Scientist: The target is an RHS repeat domain-containing protein from Escherichia coli, with this sequence: HTDSGEQYRLAWNLAARRLCVTDGLGRTRYHQWDAQNQVTAYRDEAGQVMTFRWSDEERLLLGITDAQGGRWRYVYDRQGHITETHDPMGRVSQTQWHPVWHEPETEVDAGGNSWRCEYDERGNLLAV

The starting design is a 91-residue minibinder: MESFEDELTKLFAALIRAAAPLRRFKDDPGKALHELVRFMSKVNRVANEPPEKRAEVLERILKELKPGSPFYEAFKRLLEIAKEEEKEEEE

The two are predicted to dock like this:
């Protein structure tokens, strides 16, 4: 049994490209999207707005801006894989991608901790 | 039997729950926030399609995902329901 805050009612306005989500406590959230159905804005139940910036043609999420102006930024390789994430404090995480399997091969988090993933000849993950 | 709209609502609710800890940016969500926004957009893609196109869009979404990805089974269930409802419409 879910608590009352976990019951959601969705009200779609396709002409305005907006969704209003009401939870079991009557709190509302809004989602706005563009003509390509990518979410461009989200307003939480406290009225705090996040906006999302997308590439024009590649459908890549380039950035997120929070209600306080904090910014997340995402960098991609030519195959559309994330290679860097920049947080609002300027900290950077990095991912190197396996050239054959297109899965993460090496990751470095914002704190400098790193991982290496190994794959077999069929692309199955062997070790992290 | 749950309708397509009921299952879509459940999936969107699950995304909202997963996003709740991240919306204040106190954690260092990094790629998790990126993935939640992308999943939210995938739900939006199928939600805005007329019923006759739902299965086609969901098949594309499932090809973009890998088995074991978050919410993969939820999108797969939506595809099953969309196909069942297409059969009922054509009868």
């Amino acid at each position: 049994h879910t608590d009352s805050g976990e019951q959601y009612r969705l009200a779609w306005n396709l002409a305005a490209r907006r969704l209003c989500v009401t939870d079991g406590l009557g709190r509302t959230r809004y989602h706005q999207w563009d003509a390509q159905n990518q979410v461009t804005a989200y307003r939480d139940e406290a009225g705090q707005v996040m906006t999302f910036r997308w590439s024009d043609e590649e459908r890549l999420l380039l950035g997120i801006t929070d209600a306080q102006g904090g910014r997340w930024r995402y960098v991609y390789d030519r195959q559309g894989h994330i290679t860097e994430t920049h947080d609002p404090m300027g900290r950077v995480s990095q991912t190197q991608w396996h050239p054959v399997w297109h899965e993460p091969e090496t990751e470095v988090d914002a704190g400098g901790n790193s991982w290496r993933c190994e794959y077999d000849e069929r692309g199955n993950l062997l070790a992290v | 039997m749950e309708s397509f709209e009921d299952e879509l609502t459940k999936l969107f609710a699950a995304l909202i729950r997963a996003a709740a800890p991240l919306r204040r940016f106190k954690d260092d969500p990094g790629k998790a926030l990126h993935e939640l926004v992308r999943f939210m957009s995938k739900v939006n893609r199928v939600a805005n399609e007329p019923p006759e196109k739902r299965a086609e869009v969901l098949e594309r979404i499932l090809k973009e995902l890998k088995p074991g990805s978050p919410f993969y089974e939820a999108f797969k269930r939506l595809l099953e329901i969309a196909k069942e409802e297409e059969k009922e419409e054509e009868e």

Where do they meet?

Colleague: All structures and binding changes here are computed predictions, not experimental observations. The site is mostly strands. Binder helix 1 lies against target Tyr8, Leu10, Leu19 and Val21, while helix 2 crosses an aromatic-rich surface including target Trp12, Trp33, Trp54 and Tyr74. The starting design is our initial running best.

Scientist: What happens with p.Val37Trp and p.Ser41Ile in binder helix 2?

Colleague: Computed binding goes down sharply. Val37 nestles against target Phe52, Trp54 and Leu61, and Ser41 hydrogen-bonds to the backbone of target Val39. The mutant has no reliable pose, but crowding and loss of the hydroxyl are plausible causes.

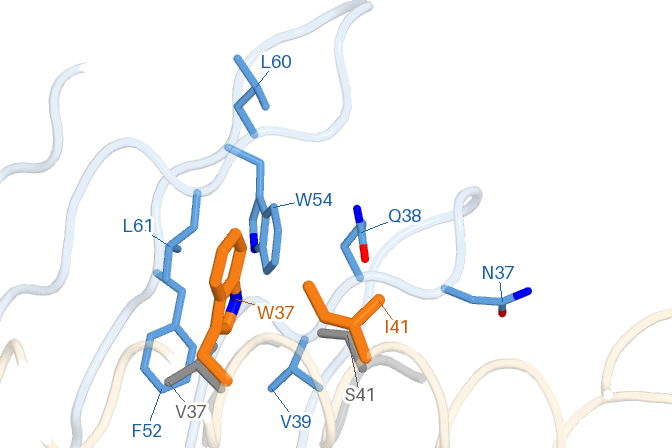
The replacements p.Val37Trp and p.Ser41Ile, overlaid on the earlier pose near target Val39, Phe52 and Trp54, with old side chains gray, new ones orange and target residues blue. Throughout, dashed lines are the polar contacts of just the one model drawn; the text follows the consensus of the predictions, so the two can differ.

Scientist: And p.Lys31Asp with p.Leu33Tyr, earlier in that helix?

Colleague: This mutant is expected to be a weaker binder. Lys31 has a salt bridge to target Glu107 and a hydrogen bond to Thr95; Leu33 rests on target Ile64 and Trp72. Reversed charge or added bulk could be responsible, but the new contacts are uncertain.

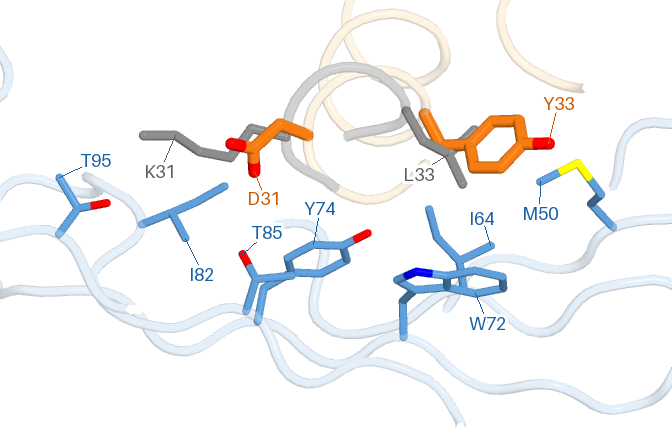
The replacements p.Leu33Tyr and p.Lys31Asp near target Ile64, Trp72 and Thr95.

Scientist: What about p.Pro29Met and p.His34Tyr?

Colleague: The modelled interaction gets weaker. Pro29 touches target Trp72, while His34 fits against target Leu61, Tyr74 and Ile82 and hydrogen-bonds to Tyr76. Tyrosine may be too large there, though the mutant cannot be placed with confidence.

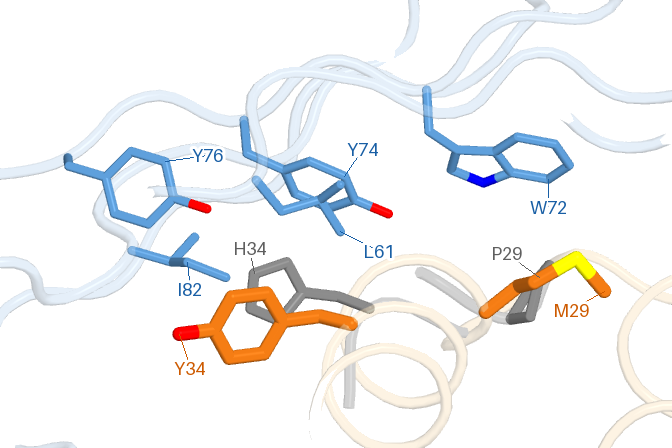
The replacements p.His34Tyr and p.Pro29Met near target Trp72, Tyr74 and Tyr76.

Scientist: In helix 1, how do p.Ala13Gly and p.Arg17Phe fare?

Colleague: Computed binding goes down a long way. Ala13 lies on target Tyr8, and Arg17 forms a salt bridge with target Glu6. The new arrangement is unclear, but glycine may loosen the helix, and phenylalanine cannot pair charges.

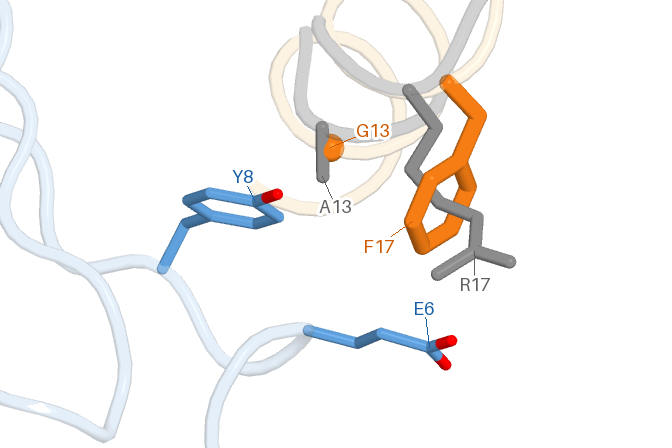
The replacements p.Arg17Phe and p.Ala13Gly, overlaid on the earlier pose beside target Glu6 and Tyr8.

Scientist: What do p.Arg38Asn and p.Asn44Ile do in helix 2?

Colleague: The modelled interaction gets much stronger, making this mutant the running best. Ile44 gives up asparagine's hydrogen bond to the backbone of target Asn37, but packs against that residue and Trp12 as well as Trp33. Asn38 settles against target Trp54, which arginine only grazed. A nonpolar side chain probably suits the tryptophans around Ile44, though either replacement could drive the gain.

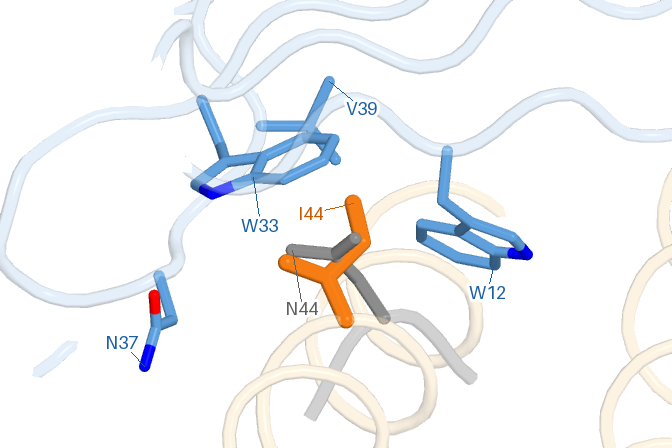
The replacement p.Asn44Ile among target Trp12, Trp33 and Asn37.

Scientist: On that background, what about p.Thr9Asn and p.His34Gln?

Colleague: Computed binding goes up, and both replacements join the running best. Asn9, in helix 1, keeps the contact with target Leu10 and adds a hydrogen bond to Trp12. Gln34 preserves histidine's packing and its hydrogen bond to target Tyr76. The added bond may help, but the two contributions cannot be separated.

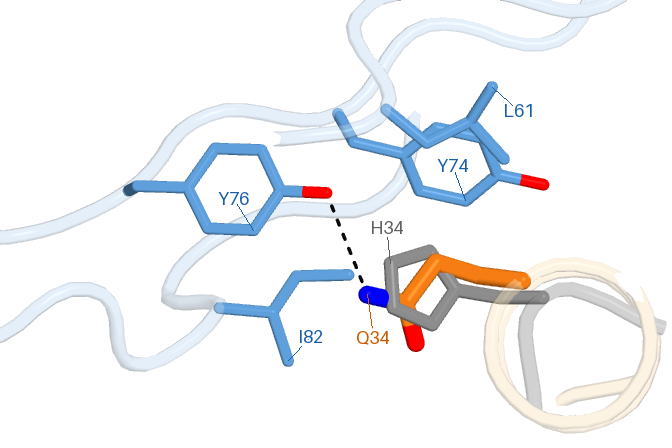
The replacement p.His34Gln among target Leu61, Tyr74, Tyr76 and Ile82.

Scientist: How about p.Phe12Tyr with p.Lys31Glu?

Colleague: Computed binding is about the same, so the running best stays. Tyr12 retains phenylalanine's contacts with target Leu10, Leu19 and His31, reaches Trp12 and hydrogen-bonds to His31. Binder Glu31 loses lysine's salt bridge and hydrogen bond. These effects may cancel, or both may be small.

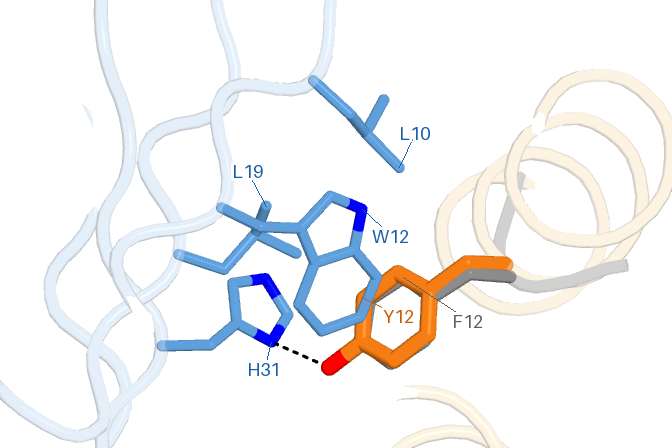
The replacement p.Phe12Tyr beside target Leu10, Trp12, Leu19 and His31.

Scientist: And p.Ala13Tyr with p.Ala47Phe, one in each helix?

Colleague: The mutant is expected to be a far weaker binder. Tyr13 adds a hydrogen bond to target Tyr8, and Phe47 extends alanine's contact with target Trp12 to Leu14, but binder Ile16 loses its packing on Tyr8. The contacts hardly explain so large a drop; perhaps the rings disturb a close fit.

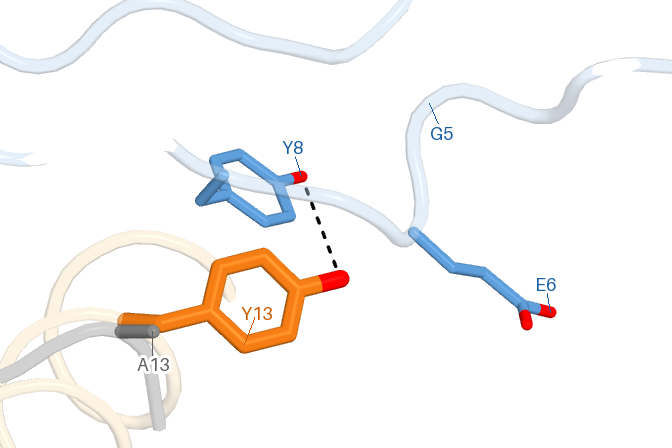
The replacement p.Ala13Tyr near target Gly5, Glu6 and Tyr8.

Scientist: What follows from p.Ile44Ala and p.Lys66Glu?

Colleague: The modelled interaction gets much weaker, with no dependable pose. Alanine probably cannot fill isoleucine's space by the target tryptophans. Lys66, in a binder loop, bonds to the backbone of target His102 and pairs with Glu103, which glutamate might repel.

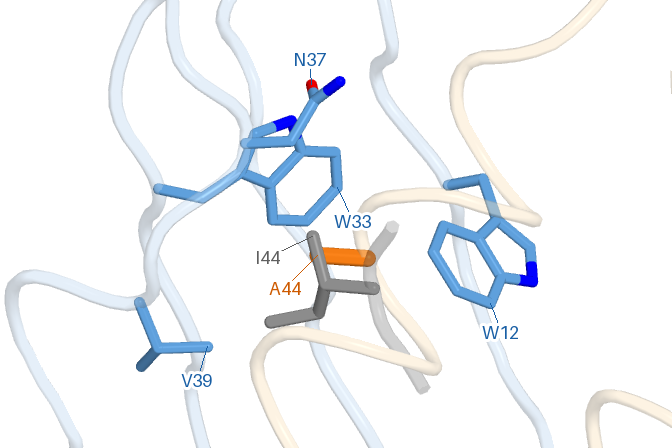
The replacement p.Ile44Ala beside target Trp12, Trp33 and Asn37.

Scientist: What if p.Lys31Glu comes with p.Asn48Met?

Colleague: The modelled interaction is essentially unchanged. Glu31 again loses the bonds to target Thr95 and Glu107. Met48, in helix 2, trades a hydrogen bond to target Asn37 for wider packing that takes in Leu14 and Trp33. Neither replacement is kept.

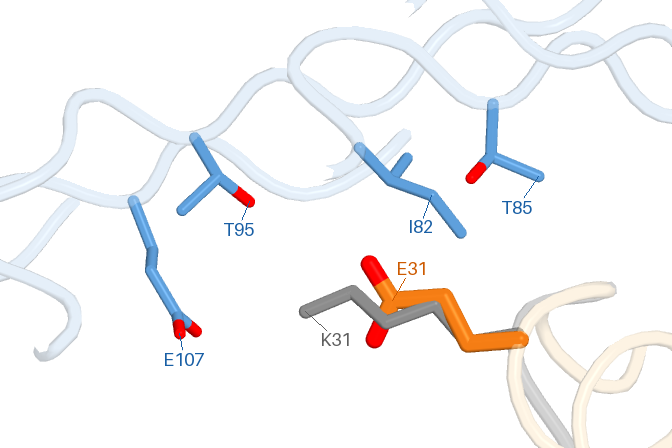
The replacement p.Lys31Glu near target Thr85, Thr95 and Glu107.

Scientist: How do p.Ser41Ala and p.Ile44Pro turn out?

Colleague: Computed binding goes down steeply. Alanine lacks the hydroxyl that bonds to target Val39, and proline may kink helix 2 where isoleucine meets the target tryptophans. That is inference, since the mutant's placement is uncertain.

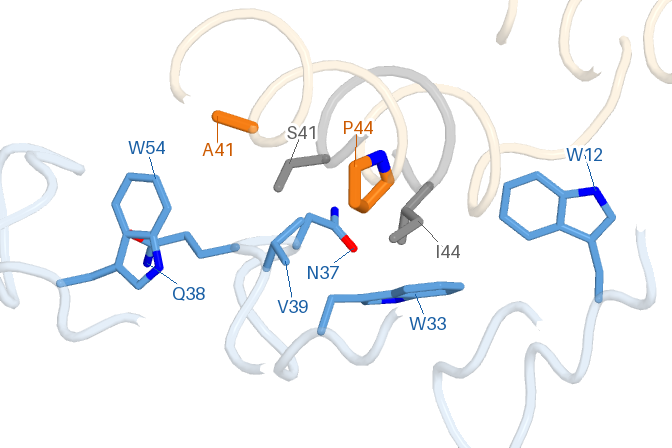
The replacements p.Ile44Pro and p.Ser41Ala near target Trp12, Trp33 and Val39.

Scientist: And p.Arg45His with p.Ala47Trp, further along that helix?

Colleague: This one is expected to be a weaker binder. Arg45 lies against the like-charged target Arg59, whereas His45 touches Asn37; Trp47 covers target Leu14 as well as Trp12. The binder shifts, gaining some contacts while its Gln34, Val37 and Asn48 lose packing on target Tyr74, Leu61 and Asn37, respectively. The large ring may be displacing helix 2.

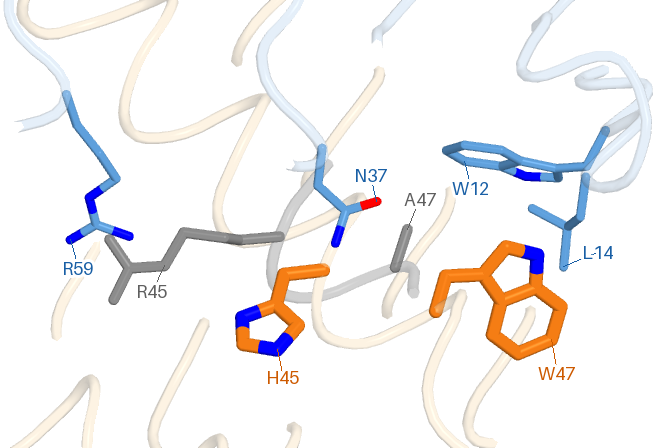
The replacements p.Ala47Trp and p.Arg45His near target Trp12, Leu14, Asn37 and Arg59.

Scientist: What about p.Ala20Asp and p.Asn48Met?

Colleague: Computed binding stays roughly level, leaving the running best in place. Ala20, in helix 1, has no steady partner, whereas aspartate forms a salt bridge with target Arg29. Met48 again swaps a hydrogen bond for packing. Possibly offsetting this, binder Arg23 approaches the like charge of Arg29, and binder Met40 leaves target His31.

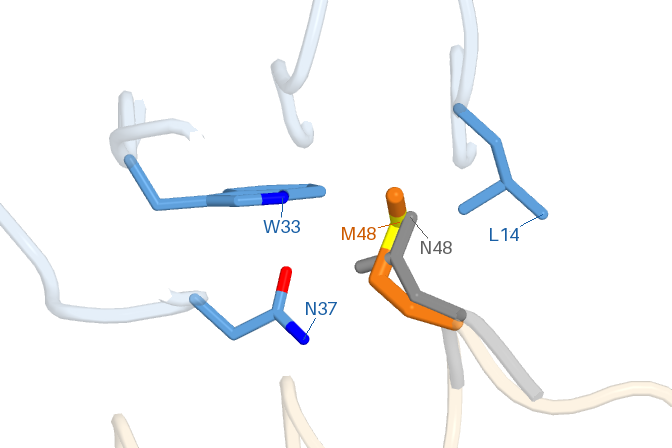
The replacement p.Asn48Met beside target Leu14, Trp33 and Asn37.

Scientist: How does the mutant with p.Asn9Glu and p.Pro29Ser compare?

Colleague: It is expected to bind about equally well and is not carried forward. Glu9 still touches target Leu10 but loses the hydrogen bond to Trp12, suggesting that bond is dispensable. Ser29, like proline in the running best, merely brushes target Trp72.

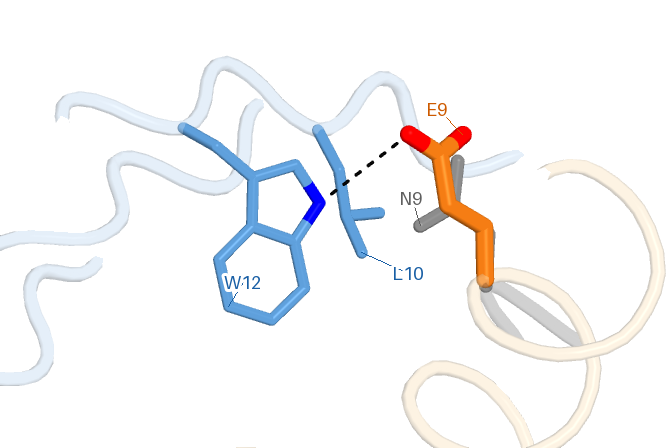
The replacement p.Asn9Glu beside target Leu10 and Trp12.

Scientist: And p.Ile16Tyr with p.Gly30Ile?

Colleague: Computed binding goes down. Tyr16 keeps isoleucine's contacts with target Tyr8 and Val21 and adds Arg29 and a hydrogen bond to His31. Ile30 meets target Ile64 and Trp72, but glycine's backbone hydrogen bond to Tyr74 disappears, as do the polar bonds of binder Lys31 and Gln34. A side chain there may hold helix 2 away.

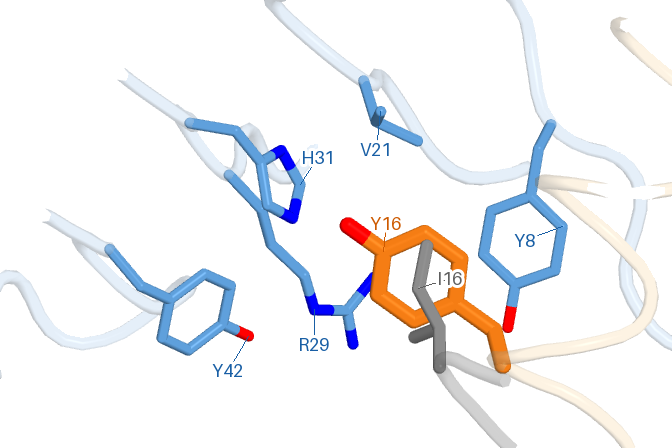
The replacement p.Ile16Tyr among target Tyr8, Val21, Arg29 and His31.

Scientist: What happens with p.Leu33Asp and p.Ile44Lys?

Colleague: The modelled interaction gets far weaker. Leu33 lies on target Ile64, and Ile44 on target Trp12 and Trp33. No trustworthy pose emerges, but burying charges against these nonpolar surfaces is probably costly.

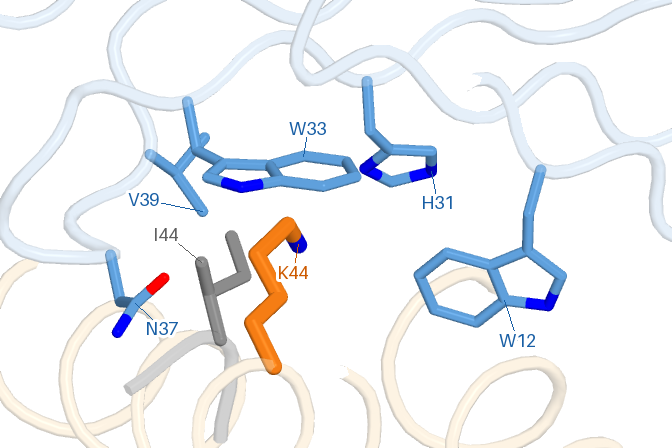
The replacement p.Ile44Lys near target Trp12, Trp33 and Asn37.

Scientist: What about p.Leu8Tyr and p.Arg17Met in helix 1?

Colleague: A much weaker binder is expected, with its placement unresolved. Leu8 has no lasting target contact, while Arg17 lies along target Glu6 and Tyr8 and hydrogen-bonds to the Glu6 backbone. Methionine's side chain cannot donate that bond, although tyrosine might also disturb the binder's fold.

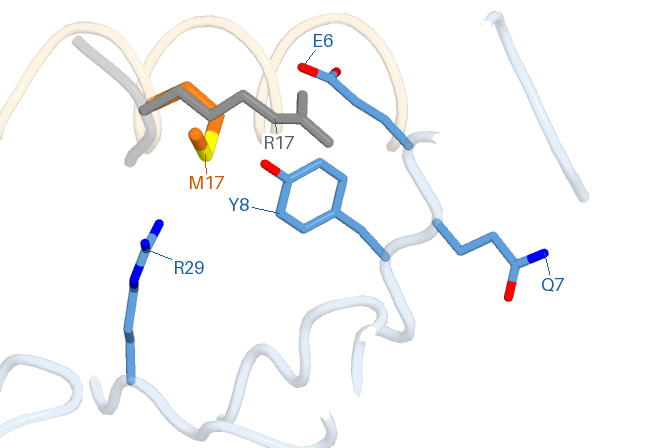
The replacement p.Arg17Met near target Glu6, Gln7 and Tyr8.

Scientist: And p.Phe12Tyr with p.Leu33Ile?

Colleague: Computed binding barely moves, so neither is kept. Tyr12 again adds contact with target Trp12 and a hydrogen bond to His31, while Ile33 touches target Ile64 as leucine does. The extra bond may only repay the cost of taking a hydroxyl out of water.

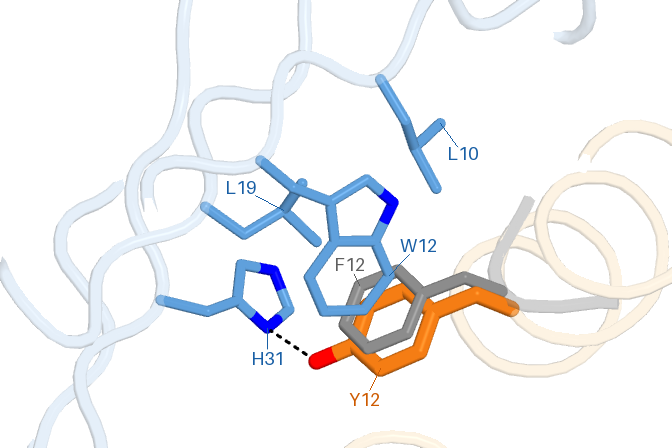
The replacement p.Phe12Tyr among target Leu10, Trp12, Leu19 and His31.

Scientist: Which design is best overall?

Colleague: The one carrying p.Thr9Asn, p.His34Gln, p.Arg38Asn and p.Asn44Ile. It is expected to be a much stronger binder than the start, and its interface is confidently predicted. Its sequence is: MESFEDELNKLFAALIRAAAPLRRFKDDPGKALQELVNFMSKVIRVANEPPEKRAEVLERILKELKPGSPFYEAFKRLLEIAKEEEKEEEE

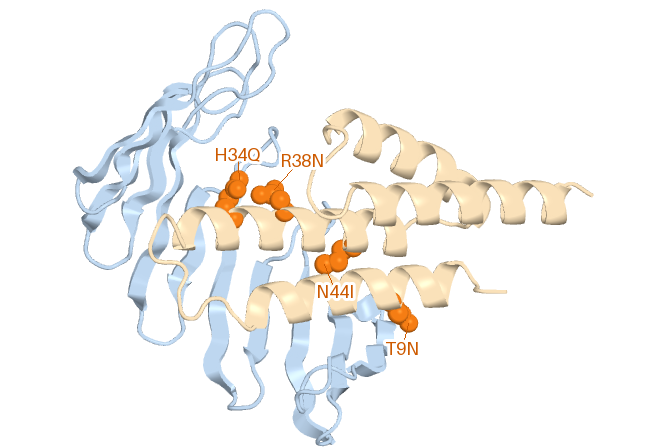
The whole final complex, with the target pale blue, the binder pale orange and side chains that differ from the start as orange spheres.

Scientist: What does this target want from a binder?

Colleague: The predictions favor medium-sized nonpolar side chains along helix 2: Ile44 against target Trp12 and Trp33, Val37 against target Phe52, Trp54 and Leu61, and leucine or isoleucine at binder position 33. Around these, the favored binder has Asn38 touching target Trp54 and hydrogen bonds from Gly30, Gln34 and Ser41. Its helix 1 offers an aromatic ring at 12, Ile16 for packing and Arg17 for target Glu6, while its Lys66 pairs with target Glu103. Binder positions 9, 31 and 48 appear more tolerant.

Because replacements come in pairs, these preferences are inferred. The predictions argue against bulk at binder positions 13, 30, 37 and 47, charge at 33 and 44, alanine or proline at 44, and nonpolar residues at 17. They favor preserving the close fit of both helices over adding contacts at its expense.